The target is the transcription regulator AsnC/Lrp ligand binding domain-containing protein from Rhizobium meliloti.

Target sequence: MQAAHLVARFESGKTCDQIAPRVKAIPFVTRIDSLAGEIDLLVSVDADSIDSVEDVRRQVASVPGIATVTTALVLRRHL

Starting antibody Fv, numbered sequentially along each chain: VH: EVQLVESGGGLVQPGGSLRLSCAASGFTIDDEFIHWVRQAPGKGLEWVAATYGEGSYTTYADSVKGRFTISADTSKNTAYLQMNSLRAEDTAVYYCARFEDGTGFILHYWGQGTLVTVSS VL: DIQMTQSPSSLSASVGDRVTITCRASQSVGPAFAWYQQKPGKAPKLLIYSASYLQSGVPSRFSGSRSGTDFTLTISSLQPEDFATYYCQQSFSTYTFGQGTKVEIK

This is the structural model for those sequences.
């Protein structure tokens, strides 16, 4: 299993209520947080491989209204 | 017990309209995707549309865009498919369904289907 | 929409046979992919989700695998209750189904 966080920003004028539901349906997505500030969504992923993490990133990036998605791979969980 | 029950099917002429209902029980639809999937007699499955909550997210198959509208009323725990400008090729059994996707904690259920016949 | 092409359209097999059904996506869908079984007069039943994960209550003789845009459903030893039509589905962008594969008794 490979854990990751996907850091997403929306296109101008989009809201979490418009976008988060589609992201919820994506394989291996375990948590979605709406954030204040420069980042709009933090998407937590537990996938079966690094390749699947990239596939999830691609799927999130394809959701209409998402401008950018950046992957942060989890190296270790401290809790 | 989780159930989805479709209703509202029937005979309609080409160009006509019909509204299908999908009544859910055993879960609430406010945080769930509800899908419509159809199957023409003797043919395969064709996904039609999906909605989340009371329509905060909706999506449609190309074959029905502009003619069909999916919606939901969370106070009645019911999803709807408004079908306009019906054509003969829309003849099918229409299922509502909740697919398990993502986290794997949501039970996947299909209704029994309701028949829509578009014929002159 | 993403096209899903199943192969074969139908097959005949005997109880105990190993059966393999394939589905090819017109573009990469990653793990956003499922397999369903449908018996006549009944709604479809989910077998495999996220390309390779067995749904609860589905016998372990069913398995799914992925290689690029090619997906495979395998039944390791066909049973009498497995004669049905099988559908693949992508959920990457919209939710298109393949055309189906009918598995018949030989």
């Amino acid at each position: 299993m490979q854990a990751a966080h996907l850091v997403a920003r929306f296109e101008s004028g989009k809201t979490c209520d418009q976008i988060a539901p589609r992201v919820k349906a994506i394989p291996f997505v375990t948590r979605i947080d709406s954030l204040a500030g420069e980042i709009d969504l933090l998407v937590s992923v537990d996938a079966d491989s690094i390749d699947s993490v990239e596939d999830v990133r691609r799927q999130v990036a394809s959701v209409p209204g998402i401008a950018t998605v950046t992957t942060a791979l989890v190296l270790r969980r401290h809790l | 017990e989780v159930q989805l029950v479709e209703s509202g099917g029937g005979l309609v002429q080409p160009g006509g309209s019909l509204r299908l209902s999908c009544a859910a029980s055993g879960f609430t639809i406010d945080d769930e995707f509800i899908h419509w999937v159809r199957q023409a007699p003797g043919k395969g499955l064709e996904w039609v549309a999906a909605t989340y909550g009371e329509g905060s997210y909706t999506t449609y198959a190309d074959s029905v865009k502009g003619r069909f509208t999916i919606s939901a009323d969370t106070s009645k725990n019911t999803a709807y498919l408004q079908m306009n400008s019906l054509r003969a090729e829309d003849t099918a059994v229409y299922y509502c369904a909740r697919f398990e996707d993502g986290t794997g904690f949501i039970l996947h259920y299909w209704g029994q289907g309701t028949l829509v016949t578009v014929s002159s | 929409d993403i096209q899903m092409t199943q192969s074969p359209s139908s097959l005949s097999a005997s109880v105990g046979d190993r059966v393999t059904i394939t589905c090819r996506a017109s573009q990469s869908v990653g793990p956003a992919f499922a397999w369903y079984q449908q018996k006549p007069g009944k709604a479809p039943k989910l077998l495999i989700y996220s390309a390779s994960y067995l749904q609860s209550g589905v016998p372990s003789r069913f398995s799914g695998s992925r290689s690029g845009t090619d997906f495979t459903l395998t039944i390791s030893s066909l049973q009498p209750e497995d004669f049905a039509t099988y559908y693949c589905q992508q959920s990457f962008s919209t939710y298109t189904f393949g055309q189906g594969t009918k598995v018949e008794i030989k």

All structures and effects on binding here are computed predictions, and none has been tested by experiment.

## Mutant 1: heavy 102

Problem: What does heavy p.Gly102Val do in CDR-H3?

Solution: It scores far below the parent sequence and is discarded. The glycine lightly brushes the target from Lys24 to Val29, whereas the valine mutant cannot be placed reliably. A branched side chain probably lacks room there.

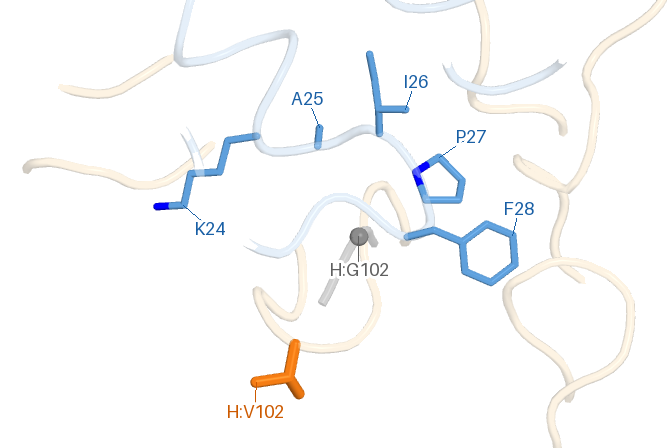
Heavy p.Gly102Val, overlaid on the parent's pose, with the old side chain gray, the new one orange and target Lys24 to Phe28 blue. In every panel, a dashed line is a polar contact in that particular model; the text goes by what most predictions agree on, which may be fewer bonds.

## Mutant 2: heavy 107, light 28 and 93

Problem: How do heavy p.Leu107Phe, light p.Ser28Arg and light p.Ser93Gly fare together?

Solution: They rank better and enter the parent sequence. In CDR-L1, Arg28 gives up serine's side-chain hydrogen bond to target Arg58, keeps the backbone one, and adds packing and a salt bridge with target Asp55. That pairing may outweigh the like charge of nearby Arg58.

Elsewhere, heavy Phe99 now rests against target Ala25 and light Arg66 bonds to target Ser52, while light Ser91 and Phe92 lose backbone bonds to target Arg22. Neither heavy Phe107 nor light Gly93 makes lasting contact, but no swap can be credited alone.

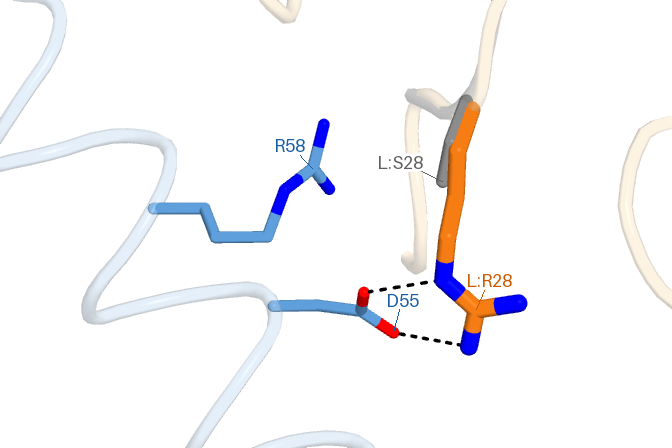
Light p.Ser28Arg with target Asp55 and Arg58.

## Mutant 3: light 28 and 91

Problem: What follows from light p.Arg28Trp with light p.Ser91Asn?

Solution: The pair greatly underperforms in silico and is dropped. Tryptophan lies against target Asp55 and Arg58 but cannot form arginine's salt bridge. In CDR-L3, positions 91 and 92 lose their backbone hydrogen bonds to target Gln59. Either loss could contribute.

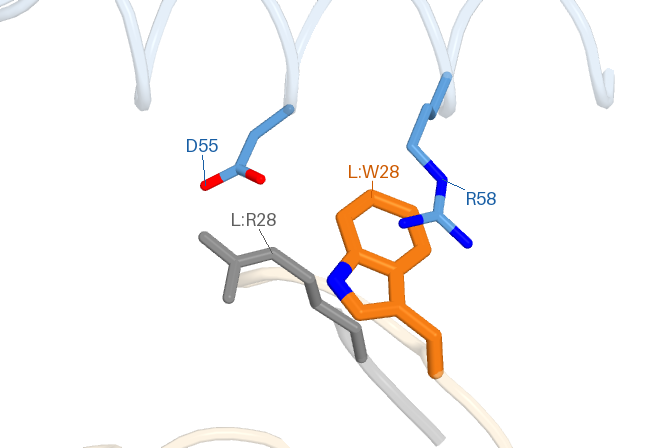
Light p.Arg28Trp with target Asp55 and Arg58.

## Mutant 4: heavy 104, light 30

Problem: What if heavy p.Gly104Ser accompanies light p.Gly30Ala?

Solution: The mutant ranks far worse, so the parent sequence stays. Heavy Gly104 skims target Ala25 to Pro27, and light Gly30 grazes target Asp55. With both replaced, no dependable binding arrangement emerges, suggesting that at least one site needs glycine's size or flexibility.

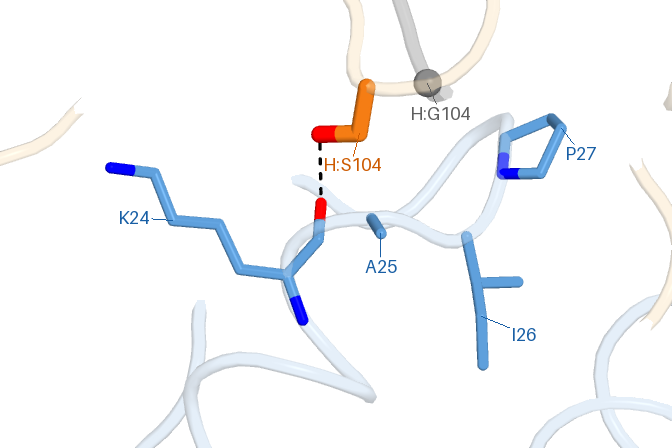
Heavy p.Gly104Ser with target Lys24 to Pro27.

## Mutant 5: heavy 99

Problem: What is the effect of heavy p.Phe99His in CDR-H3?

Solution: The swap is predicted to be beneficial and is kept. Both rings sit against target Ala25, whose backbone hydrogen bond with heavy Phe105 gives way to one with heavy Thr103. The smaller, more polar ring may let the loop settle differently, though the contacts do not clearly explain the gain.

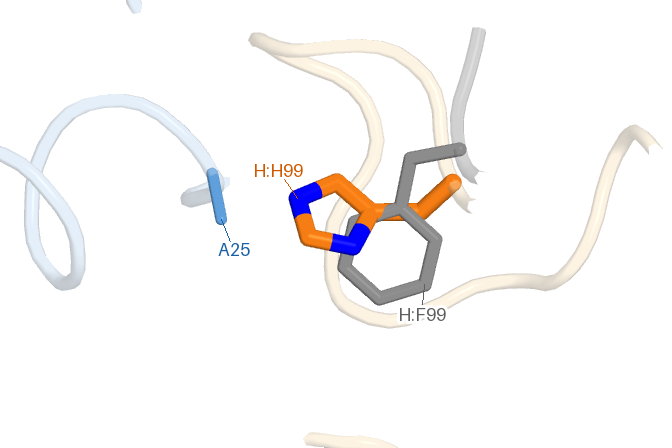
Heavy p.Phe99His with target Ala25.

## Mutant 6: light 92

Problem: How does light p.Phe92Arg in CDR-L3 compare?

Solution: It scores far below the parent sequence and is set aside. Phenylalanine lies against target Arg58 and Gln59, with a backbone hydrogen bond to the latter. Arginine keeps only the Gln59 packing, and light Arg28 and Ser91 lose their backbone bonds too. A positive charge probably suits the surroundings of Arg58 less well than a flat ring does.

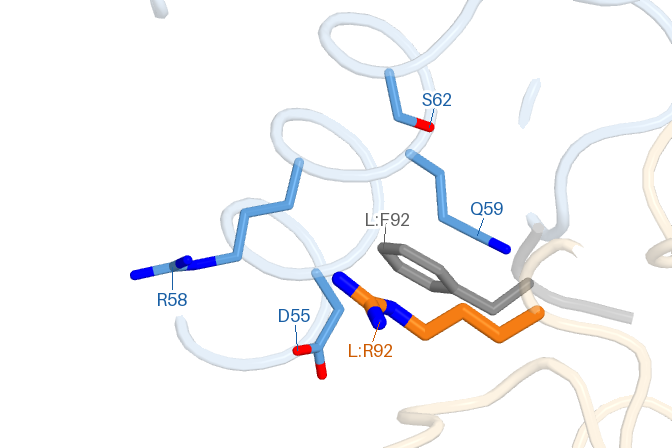
Light p.Phe92Arg with target Asp55, Arg58, Gln59 and Ser62.

## Mutant 7: heavy 103, light 93

Problem: What comes of heavy p.Thr103Arg plus light p.Gly93Glu?

Solution: This mutant outperforms the parent sequence in silico and replaces it. Heavy Arg103 retains threonine's main-chain hydrogen bond with target Ala25, and heavy Gly102 gains one. Light Glu93 just reaches target Ser62, where glycine had no stable contact. A better-seated CDR-H3 is plausible, but the swaps' contributions cannot be separated.

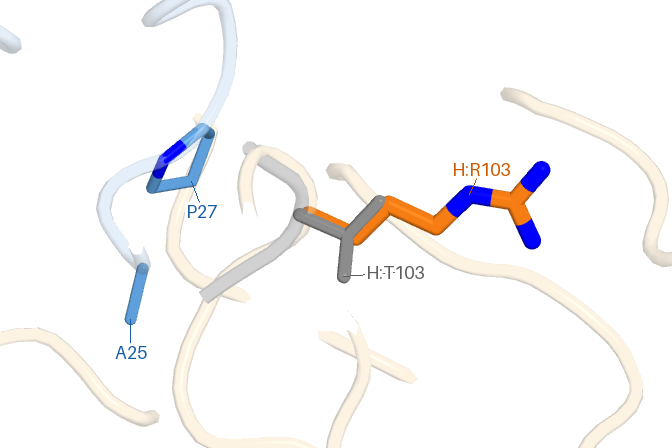
Heavy p.Thr103Arg with target Ala25 and Pro27.

## Mutant 8: heavy 33

Problem: What does heavy p.Phe33Tyr change in CDR-H1?

Solution: It ranks worse, and phenylalanine stays. The original ring covers target Pro21 and Arg22, while tyrosine covers only Pro21. Heavy Gly102 also loses its bond to target Ala25. The added hydroxyl may nudge the ring out of place on this helix.

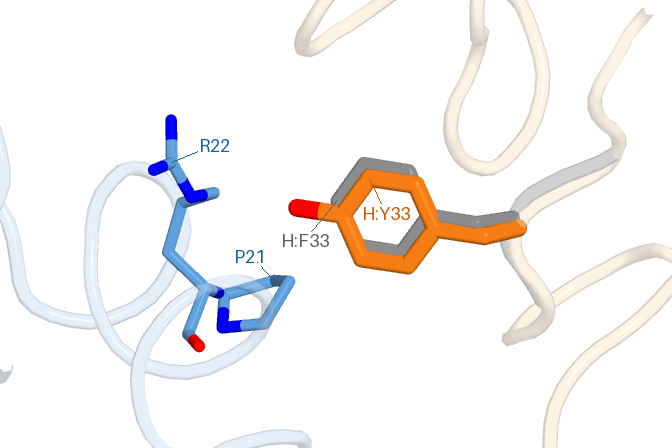
Heavy p.Phe33Tyr with target Pro21 and Arg22.

## Mutant 9: light 28 and 91

Problem: How do light p.Arg28Thr and light p.Ser91Glu perform?

Solution: Together they are predicted to be strongly deleterious, and neither is kept. Thr28 contacts target Arg58 but forfeits the salt bridge to target Asp55. Glu91 keeps the backbone bond to target Gln59 and adds one to Arg22. Heavy residues 102 to 104, however, lose their main-chain bonds to target Ala25, and the new contacts apparently cannot compensate.

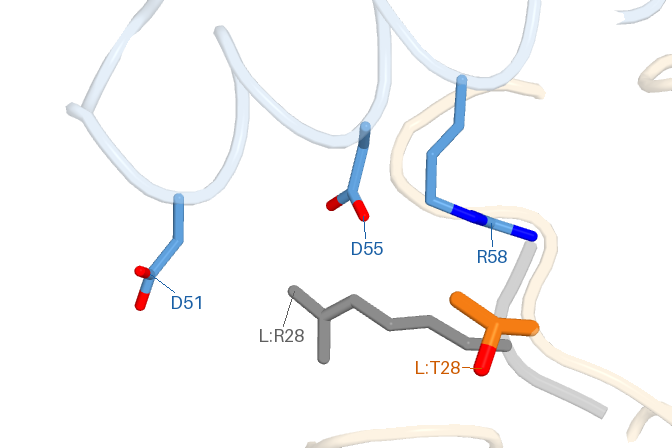
Light p.Arg28Thr with target Asp51, Asp55 and Arg58.

## Mutant 10: heavy 102, light 91

Problem: Where does heavy p.Gly102Leu with light p.Ser91Thr rank?

Solution: It ranks far worse, leaving the parent sequence unchanged. Heavy Gly102 bonds backbone to backbone with target Lys24, Ala25 and Phe28, but leucine holds only Lys24, and heavy Arg103 and Gly104 lose their Ala25 bonds. Light Thr91 preserves the bond to target Gln59, so leucine's bulk is the likelier cause.

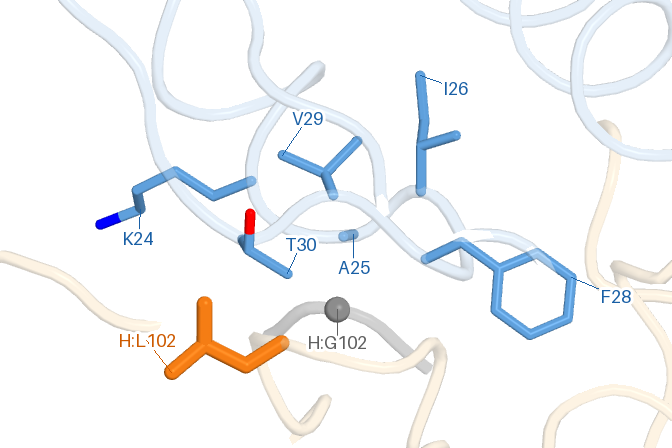
Heavy p.Gly102Leu with target Lys24 to Ile26 and Phe28 to Thr30.

## Mutant 11: heavy 31 and 102, light 30

Problem: What happens with heavy p.Asp31Tyr, heavy p.Gly102Ala and light p.Gly30Ser?

Solution: The trio underperforms in silico by a wide margin and is discarded. Faint contacts become hydrogen bonds, from heavy Tyr31 to target Lys24 and from light Ser30 to target Asp55. Yet heavy Ala102 loses the backbone bond to target Phe28, and light Arg28 stops packing against Asp55. Even a methyl group may crowd position 102, though this mutant does not isolate it.

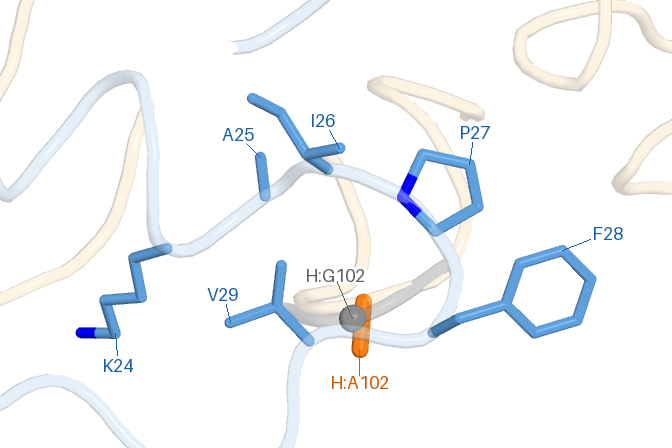
Heavy p.Gly102Ala with target Lys24 to Val29.

## Mutant 12: light 92

Problem: How does light p.Phe92Ser fare?

Solution: It scores far below the parent sequence, which is retained. Serine makes a backbone bond to target Arg22 but abandons target Arg58 and Gln59, and light Arg28 loses its Arg58 bond. Since both arginine and serine rank poorly here, the missing ring is a better explanation than charge alone.

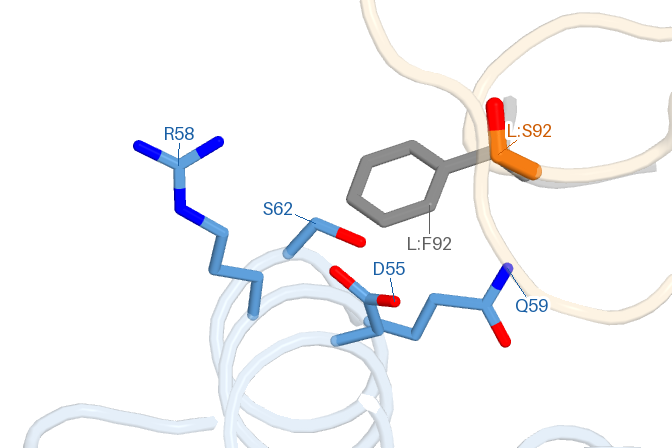
Light p.Phe92Ser with target Asp55, Arg58, Gln59 and Ser62.

## Mutant 13: heavy 104, light 31

Problem: What results from heavy p.Gly104Pro with light p.Pro31Tyr?

Solution: The combination is predicted to be highly deleterious and is dropped. Heavy Pro104 presses against target Ala25 and Pro27 but loses glycine's main-chain bond, perhaps because proline is rigid and lacks an amide hydrogen. Light Pro31 spans target Pro27, Phe28 and Asp55, whereas tyrosine meets only Phe28. The antibody shifts, and heavy Asp101 loses its salt bridge to target Lys24.

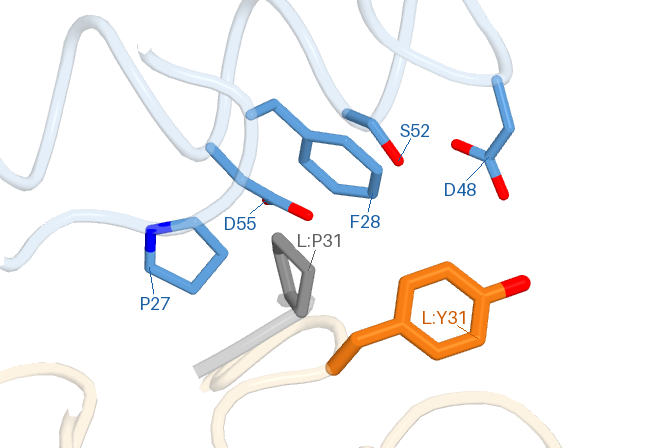
Light p.Pro31Tyr with target Pro27, Phe28, Asp48, Ser52 and Asp55.

## Mutant 14: heavy 104

Problem: What does heavy p.Gly104Met do alone?

Solution: It ranks far worse, so glycine remains. Methionine loses the bond to target Ala25 and finds no lasting partner. Heavy His99 also parts from Ala25, while heavy Asp101 and Gly102 lose contacts with target Lys24. A side chain here probably distorts the loop, consistent with the serine and proline mutants.

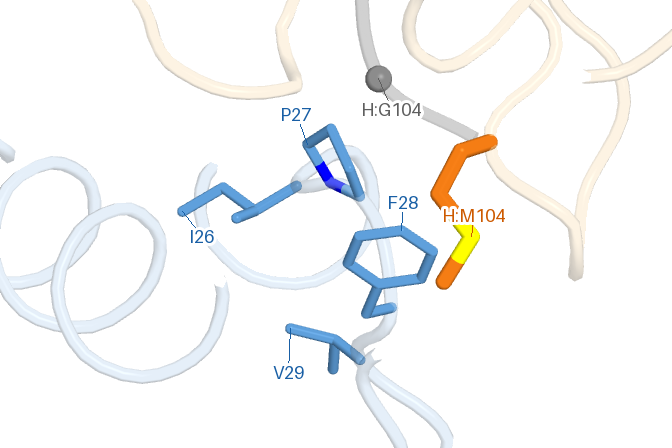
Heavy p.Gly104Met, with the parent overlaid on the new pose, beside target Ile26 to Val29.

## Mutant 15: heavy 102 and 103, light 31

Problem: How do heavy p.Gly102Val, heavy p.Arg103Tyr and light p.Pro31Trp combine?

Solution: They score far below the parent sequence and are not adopted. The original heavy residues bond to the target backbone around Ala25, and light Pro31 rests on target Pro27, Phe28 and Asp55. The mutant has no trustworthy placement. Valine alone had that effect earlier, so little can be inferred about the other swaps.

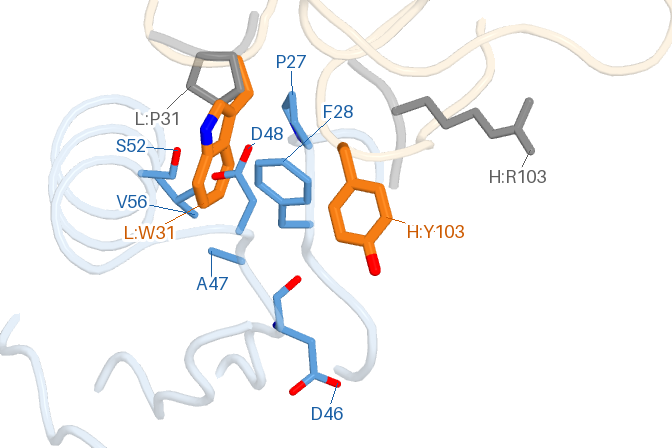
Light p.Pro31Trp and heavy p.Arg103Tyr, overlaid on the parent's pose, with target residues including Pro27, Phe28, Asp48 and Ser52.

## What the predictions favor

Mutant 7 is the overall best and ranks far better than the start. It carries heavy p.Phe99His, p.Thr103Arg and p.Leu107Phe, with light p.Ser28Arg and p.Ser93Glu.

Final sequence: VH: EVQLVESGGGLVQPGGSLRLSCAASGFTIDDEFIHWVRQAPGKGLEWVAATYGEGSYTTYADSVKGRFTISADTSKNTAYLQMNSLRAEDTAVYYCARHEDGRGFIFHYWGQGTLVTVSS VL: DIQMTQSPSSLSASVGDRVTITCRASQRVGPAFAWYQQKPGKAPKLLIYSASYLQSGVPSRFSGSRSGTDFTLTISSLQPEDFATYYCQQSFETYTFGQGTKVEIK

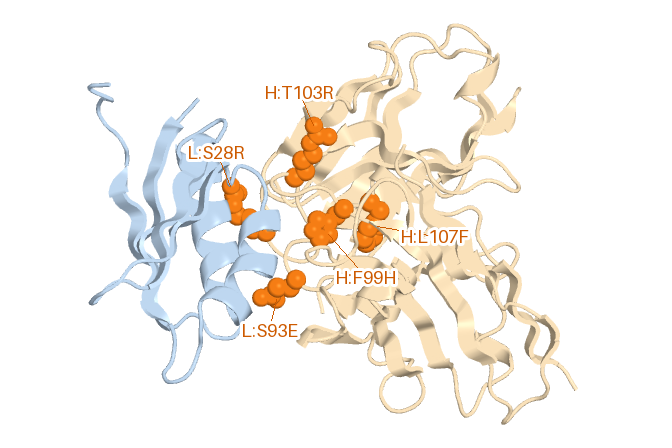
The final complex, with the target pale blue, the binder pale orange and side chains that differ from the start as orange spheres.

On the heavy chain, the predictions favor a CDR-H3 whose backbone bonds directly to target Lys24, Ala25 and Phe28. That appears to call for glycine at 102 and 104, while 103 accommodates a long arginine. Alongside, His99 rests on target Ala25, Asp101 pairs with target Lys24, and phenylalanine is preferred to tyrosine at 33, over target Pro21 and Arg22.

On the light chain, they favor the Phe92 ring against target Arg58 and Gln59. The best model also has positive Arg28 and framework Arg66 at target Asp55, compact Pro31 on target Pro27 and Phe28, and small Ser91 bonded to target Gln59, though none of these was varied alone.

The predictions argue against adding side chains at heavy 102 or 104, removing the ring at light 92, or trading the CDR-H3 backbone bonds for new contacts elsewhere.